The starting design is an 89-residue minibinder with three helices, the second and third of which lie against its target, the MlaB component of an ABC-type Mla transporter from Streptomyces.

Target sequence: MSPEPARPRPAAAAPVPAGPRLDVYPLTGRRGFRAAGEVSLPTRVIWERALERAVREGEDVYYLELSALTFVDVAGAGVLADAARSLGEGRRLVLHRPPGSLPRVLDLLWPGLAGIEVSAS

Starting design: EDESELIESLLRLIEILLDYLDNADGDYGEFLREQRRFVKLILRKFRELQEEEEDEEEISERRRDIIEILKLLARSIVEISRAAAAEEQ

Here is the predicted structure of the unmutated complex.
């Protein structure tokens, strides 16, 4: 065994502050995902990809666990609304514990939207 | 009353923010078109509330919803404007 001597690590430079983050995790035991963090323009692609998967999965019920979302902008609500409209008949997205602003945005700007159920508890 | 004045002030602020971003360096055209579309929708809802003869409490609740939504819109525009300003440094 020939261990190489460890090189000294350079001092870590102070990191540049990162912008908003969004993490998406598949749920276990049901079709759905959990989202944590912020939905805004910098994280839009992550949010869009998650909802494209939700539309593609083909189940009657798809669960979105949203209790760890701290912010959803108006455009992010729009992505969700578009996903709901892309569902076939008899399908729905269940929003579990969304930030309170999200149902309010949907009710105002997308009234009567089929395919979404909000679960507060 | 005060809620309607706040809504009108937020709408004016948002237009100012959008105009500043429209003149910034960078390609924000799609974002700006998206935000202006939301402003038009919100303004239409606000005008509809002014013409309704519904329960005063229900009207006030809807105005508070509009205020919350305008705050979300403004936050998004400010966030992008800050990023644009930092890139110019």
């Amino acid at each position: 065994m020939s261990p190489e001597p460890a090189r000294p690590r350079p001092a870590a430079a102070a990191p540049v502050p990162a912008g908003p983050r969004l993490d998406v995790y598949p749920l276990t035991g049901r079709r759905g995902f959990r989202a944590a963090g912020e939905v805004s323009l910098p994280t839009r692609v992550i949010w869009e990809r998650a909802l494209e998967r939700a539309v593609r999965e083909g189940e009657d019920v798809y669960y979105l666990e949203l209790s760890a979302l701290t912010f959803v902008d108006v455009a992010g609500a729009g992505v969700l609304a578009d996903a709901a409209r892309s569902l076939g008949e008899g399908r729905r997205l269940v929003l579990h514990r969304p930030p309170g602003s999200l149902p309010r945005v949907l009710d105002l700007l997308w009234p009567g939207l089929a395919g979404i159920e909000v679960s507060a508890s | 009353e005060d809620e309607s004045e706040l809504i009108e002030s937020l709408l004016r602020l948002i237009e100012i923010l959008l105009d500043y971003l429209d003149n910034a360096d960078g390609d924000y055209g799609e974002f700006l078109r998206e935000q202006r579309r939301f402003v038009k929708l919100i303004l239409r809802k606000f005008r509809e509330l002014q013409e309704e003869e519904e329960d005063e409490e229900e009207i006030s609740e809807r105005r508070r919803d509009i205020i919350e939504i305008l705050k979300l819109l403004a936050r998004s525009i400010v966030e992008i404007s800050r990023a644009a300003a930092a890139e110019e440094q």

From helix 2, Phe31 rests on target Leu41, Phe38 on Val74, Ala75 and Trp110, and Lys45 on Leu108. Helix 3 adds a nonpolar stripe of Ile66, Ile69, Leu72, Leu73 and Ile80. Salt bridges join binder Glu34, Asp65 and Arg75 to target Arg44, Arg104 and Glu38, respectively.

All structures and changes in binding described here come from computation, not experiment. Each step is compared with the baseline, the best design up to that point.

## Step 1: Positions 45 and 76

Changing binder lysine 45 to leucine and serine 76 to isoleucine makes predicted affinity fall sharply. In the baseline, Lys45 lies against target Leu108 and Ser76 hydrogen-bonds to target Asp73. The variant cannot be placed reliably, so its contacts are unknown. Isoleucine cannot make that hydrogen bond and may crowd the aspartate, but either replacement could be responsible.

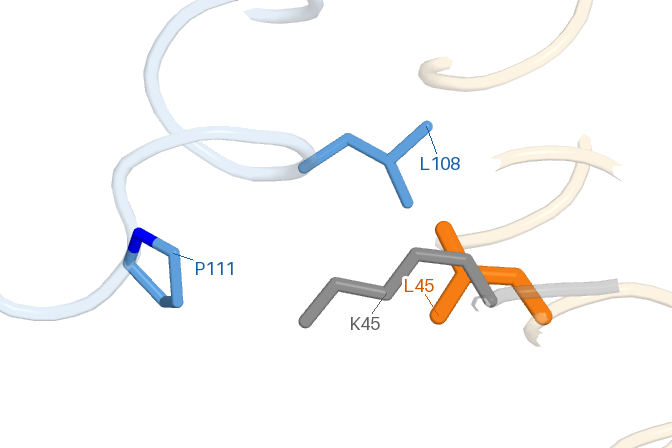
Lysine 45 to leucine, overlaid on the baseline pose, with the old side chain gray, the new one orange, and target Leu108 and Pro111 blue. Only one of the repeated predictions is pictured each time, with dashes for its possible hydrogen bonds; the discussion ignores those that don't recur across predictions.

## Step 2: Positions 45 and 76 again

With lysine 45 to arginine and serine 76 to alanine, predicted binding is about the same. Arg45 keeps the contact with target Leu108, hydrogen-bonds to its backbone and reaches Pro111. Ala76 loses the serine's hydrogen bond and only grazes target Phe71 and Asp73, while binder Leu41 and Ile42 meet target Leu109. Gains and losses may cancel, and the baseline stands.

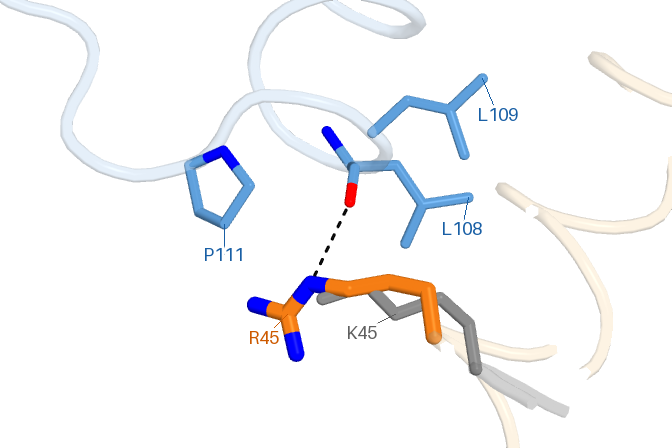
Lysine 45 to arginine, with target Leu108, Leu109 and Pro111.

## Step 3: Positions 68 and 73

Glutamate 68 to arginine, paired with leucine 73 to isoleucine, has a neutral predicted effect. Glu68 only brushes target Arg104, whereas Arg68 lies against it, adding contact but bringing positive charges together. Ile73 meets target Val74 as leucine does. Binder Tyr28 and Leu72 gain contacts with target Leu41 and Val74, respectively, to no net benefit, and the pair is dropped.

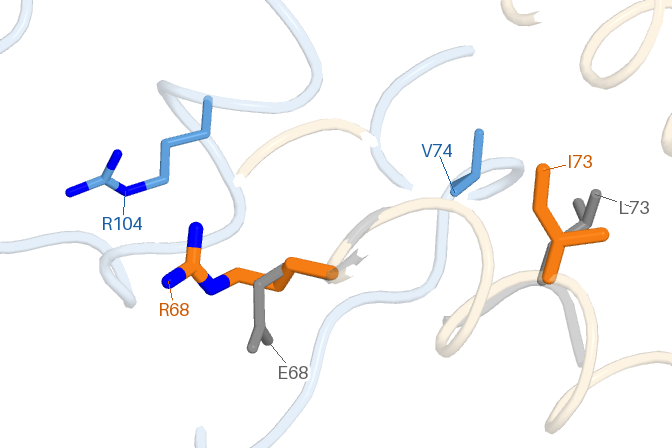
Glutamate 68 to arginine and leucine 73 to isoleucine, with target Val74 and Arg104.

## Step 4: Position 79

Changing glutamate 79 to tryptophan leaves predicted affinity level. The replacement removes a negative charge near target Glu38 and sets a ring against target Pro20 and Pro42. Both would ordinarily seem favorable, so the contacts do not explain the lack of gain. Glu79 stays.

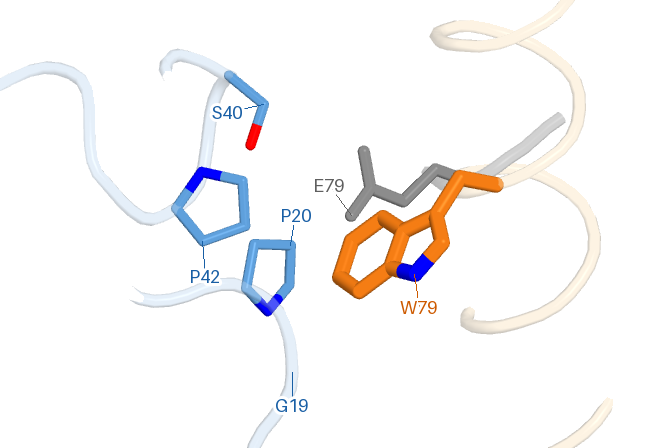
Glutamate 79 to tryptophan, with target Gly19, Pro20, Ser40 and Pro42.

## Step 5: Positions 34 and 73

After glutamate 34 to valine and leucine 73 to tyrosine, predicted binding is far weaker. Glu34 normally pairs with target Arg44 and Leu73 sits against target Val74, but the variant yields no trustworthy arrangement. Valine cannot form a salt bridge, and tyrosine may be too large for a site that accepts isoleucine. Their effects cannot be separated here.

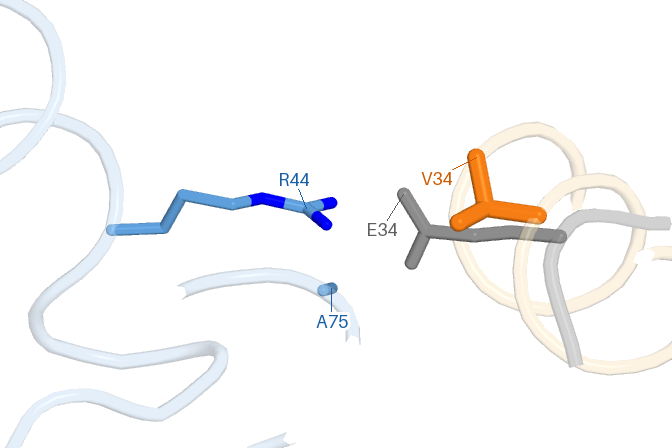
Glutamate 34 to valine, with target Arg44 and Ala75.

## Step 6: Positions 45 and 80

Lysine 45 to methionine with isoleucine 80 to arginine has a strongly negative predicted effect. The original residues contact target Leu108 and Leu41, respectively, and where the new ones sit is uncertain. Putting a charge against the nonpolar Leu41 is a plausible cost, although methionine may contribute too.

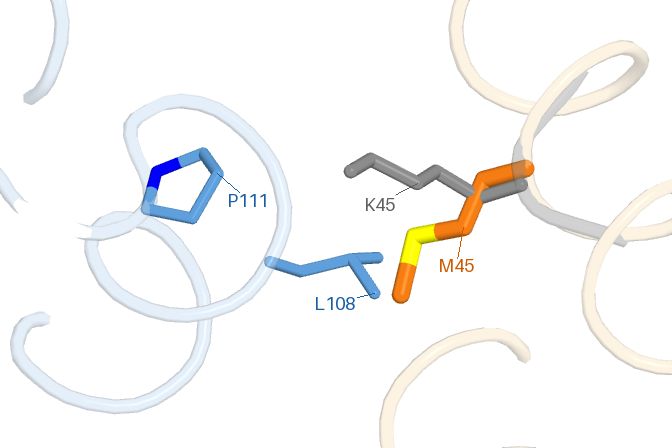
Lysine 45 to methionine, overlaid on the baseline pose, with target Leu108 and Pro111.

## Step 7: Position 66

On changing isoleucine 66 to leucine, predicted affinity falls. Both side chains touch target Leu108, so the contacts offer no clear cause. These residues share a size but branch differently, which suggests that shape matters here. The starting design remains the baseline.

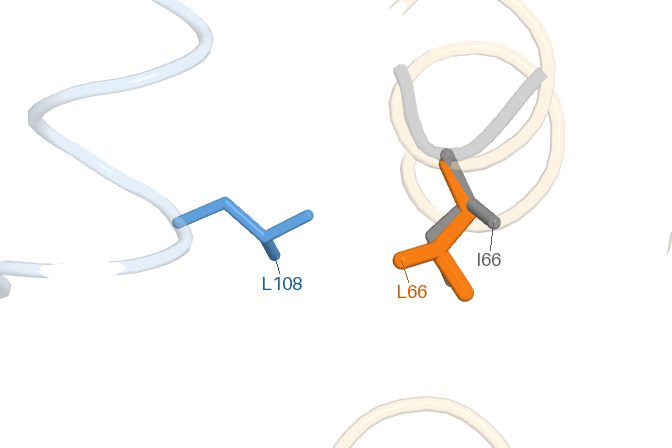
Isoleucine 66 to leucine, with target Leu108.

## Step 8: Positions 69 and 76

With isoleucine 69 to valine and serine 76 to alanine, predicted affinity rises. Val69 keeps the contacts with target Val105 and Leu108, and Ala76 rests against target Asp73 in place of the hydrogen bond. Farther along, binder Glu79 gains a hydrogen bond to target Ser40, and Ile80 reaches target Pro42.

Smaller side chains may let helix 3 settle closer. Ala76 also appears in the neutral step 2, but neither replacement is tested alone, so the credit belongs to the pair. Both enter the baseline.

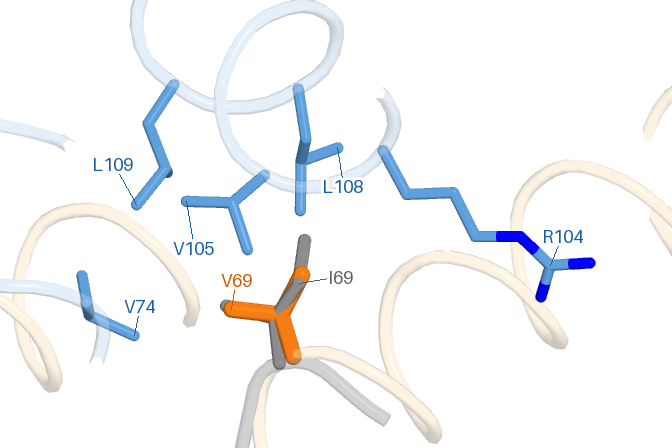
Isoleucine 69 to valine, with target Val74, Arg104, Val105, Leu108 and Leu109.

## Step 9: Positions 11 and 82

Leucine 11 to isoleucine and arginine 82 to alanine leave predicted binding essentially unchanged. Neither position makes lasting contact with the target before or after, which probably explains the result. Binder Asp65 gains some packing against target Arg104, but the replacements are not kept.

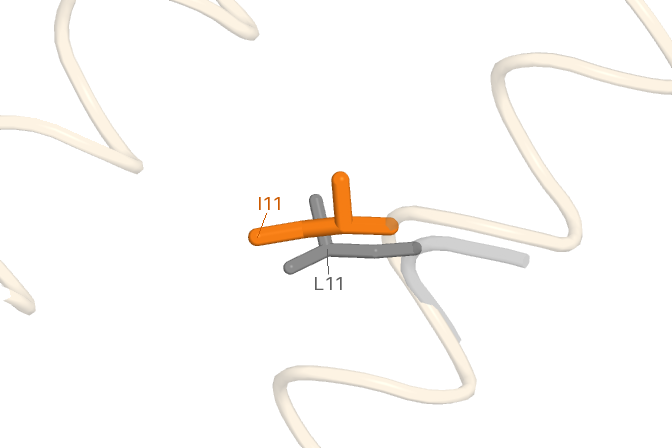
Leucine 11 to isoleucine, with no target residue near enough to show.

## Step 10: Positions 45 and 76 revisited

For lysine 45 to arginine together with alanine 76 to valine, the predicted effect is negative. Arg45 touches target Leu108 and bonds to its backbone, as Lys45 does in this baseline, and Val76 still meets target Asp73. However, binder Glu79 loses target Pro20 and Ser40, and Ile80 loses target Pro42. Valine's extra bulk may prop the helix away, though arginine's part is not isolated. Lys45 and Ala76 remain.

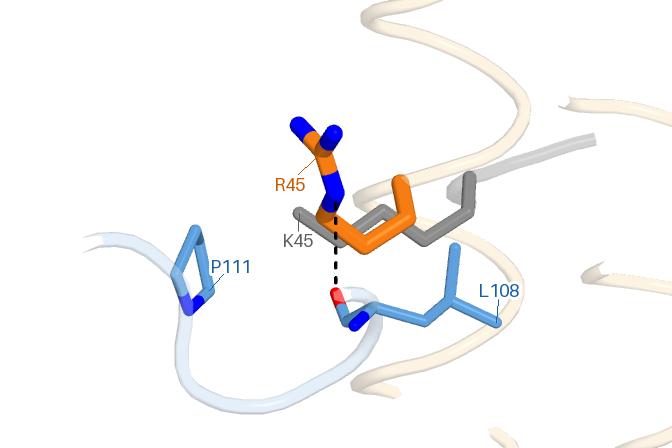
Lysine 45 to arginine, with target Leu108 and Pro111.

## Step 11: Position 41

Changing binder leucine 41 to glutamine has a neutral predicted effect. Either side chain merely skims target Leu109, so there seems to be little nonpolar contact to lose. Leucine is retained.

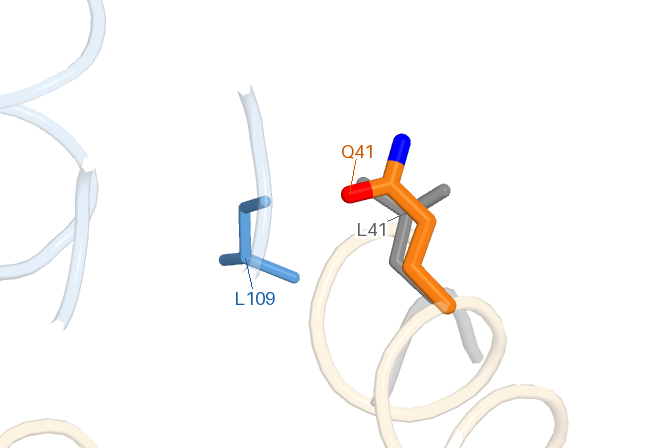
Binder leucine 41 to glutamine, with target Leu109.

## Step 12: Positions 2 and 87

With aspartate 2 to isoleucine and glutamate 87 to alanine, predicted affinity holds steady. Both positions lie near the binder's ends and have no consistent target partner in either design, so their charges appear to matter little. The baseline is unchanged.

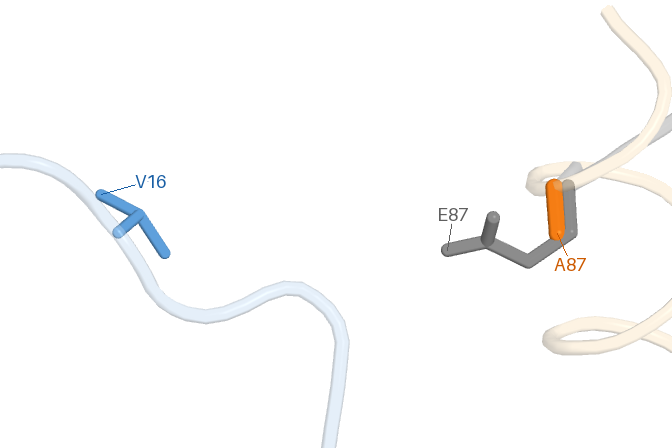
Glutamate 87 to alanine, with target Val16.

## Step 13: Position 72

Changing binder leucine 72 to valine makes predicted binding stronger. Leucine contacts target Phe71 and Ser101, while valine keeps Phe71 and exchanges Ser101 for Asp73 and Val105. The shorter side chain probably fits this surface more snugly, with Val105 offering a nonpolar partner. As the only replacement, it earns the credit and joins the baseline.

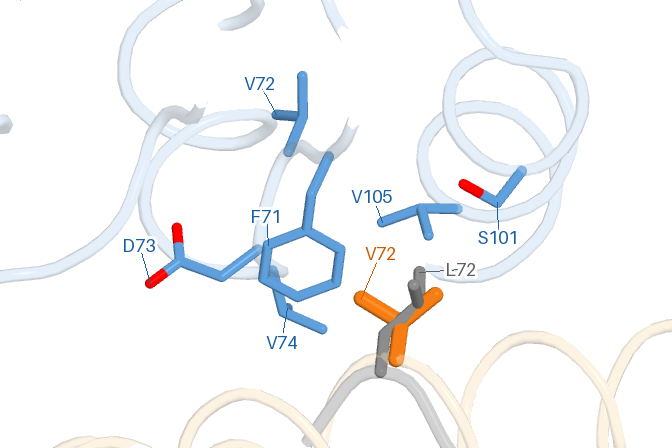
Binder leucine 72 to valine, with target Phe71, Val72, Asp73, Val74, Ser101 and Val105.

## Step 14: Positions 34 and 42

After glutamate 34 to aspartate and isoleucine 42 to glutamine, predicted affinity falls steeply. Asp34 loses the salt bridge to target Arg44 and only brushes target Phe71. The binder shifts, taking position 42 from target Leu109 to target Leu41. Binder Phe31 leaves target Leu41 and, along with Gln35, meets target Val74, while Phe38 loses Val74 and Ala75.

Aspartate may be too short for the bridge, or glutamine too polar for Leu109. Neither is carried forward.

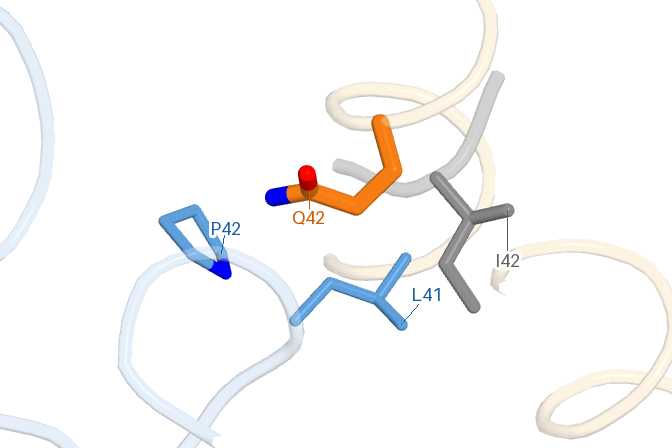
Isoleucine 42 to glutamine, with the old binder overlaid on the new pose, beside target Leu41 and Pro42.

## Step 15: Position 41 again

Binder leucine 41 to glutamine, now alongside Val72, leaves predicted binding much as it is. Contact with target Leu109 is again marginal for both residues, supporting the view that this position is peripheral. Leucine stays.

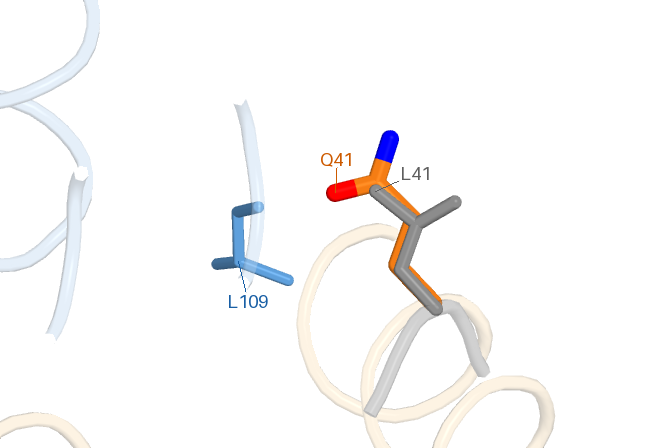
Binder leucine 41 to glutamine, beside target Leu109.

## Step 16: Positions 41 and 65

Combining binder leucine 41 to glutamine with aspartate 65 to threonine makes no appreciable difference to predicted affinity. Position 41 still grazes target Leu109. Thr65 lies against target Arg104 and replaces the salt bridge with a hydrogen bond, while binder Glu68 forms its own bridge to that arginine, perhaps compensating. The baseline stands.

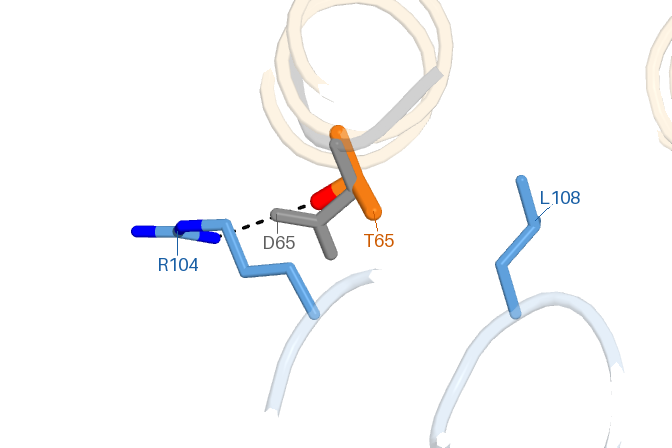
Aspartate 65 to threonine, with target Arg104 and Leu108.

## What the predictions favor

The best design carries isoleucine 69 to valine, leucine 72 to valine and serine 76 to alanine. Its predicted binding is stronger than the starting design's, and its interface is modelled with confidence.

Final design: EDESELIESLLRLIEILLDYLDNADGDYGEFLREQRRFVKLILRKFRELQEEEEDEEEISERRRDIIEVLKVLARAIVEISRAAAAEEQ

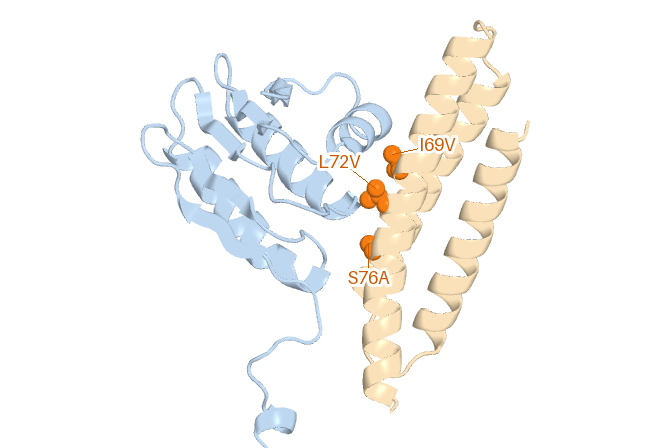
The final complex, with the target pale blue, the binder pale orange and side chains that differ from the start as orange spheres.

The predictions favor compact nonpolar side chains where helix 3 crosses target Phe71, Asp73, Val105 and Leu108: valine at 72, and valine at 69 paired with alanine at 76. Larger nonpolar residues surround them, with binder Phe31 and Ile80 on target Leu41, Phe38 and Leu73 on Val74, and Ile42 on Leu109. Target Leu108 also receives Lys45 and Ile66, where isoleucine is preferred to leucine.

Charged binder residues complete the interface, with Glu34 opposite target Arg44, Arg75 opposite Glu38, and an acid at 65 or 68 opposite Arg104. Replacements away from the interface or at binder position 41 bring no predicted gain.

The predictions argue against bulky or branched residues at 76, tyrosine at 73, arginine at 80, glutamine at 42, nonpolar residues at 45 and the loss of Glu34, although each of these cautions comes from paired replacements. Overall, this target appears to want a close-fitting nonpolar face with small side chains at its center and matching charges around it.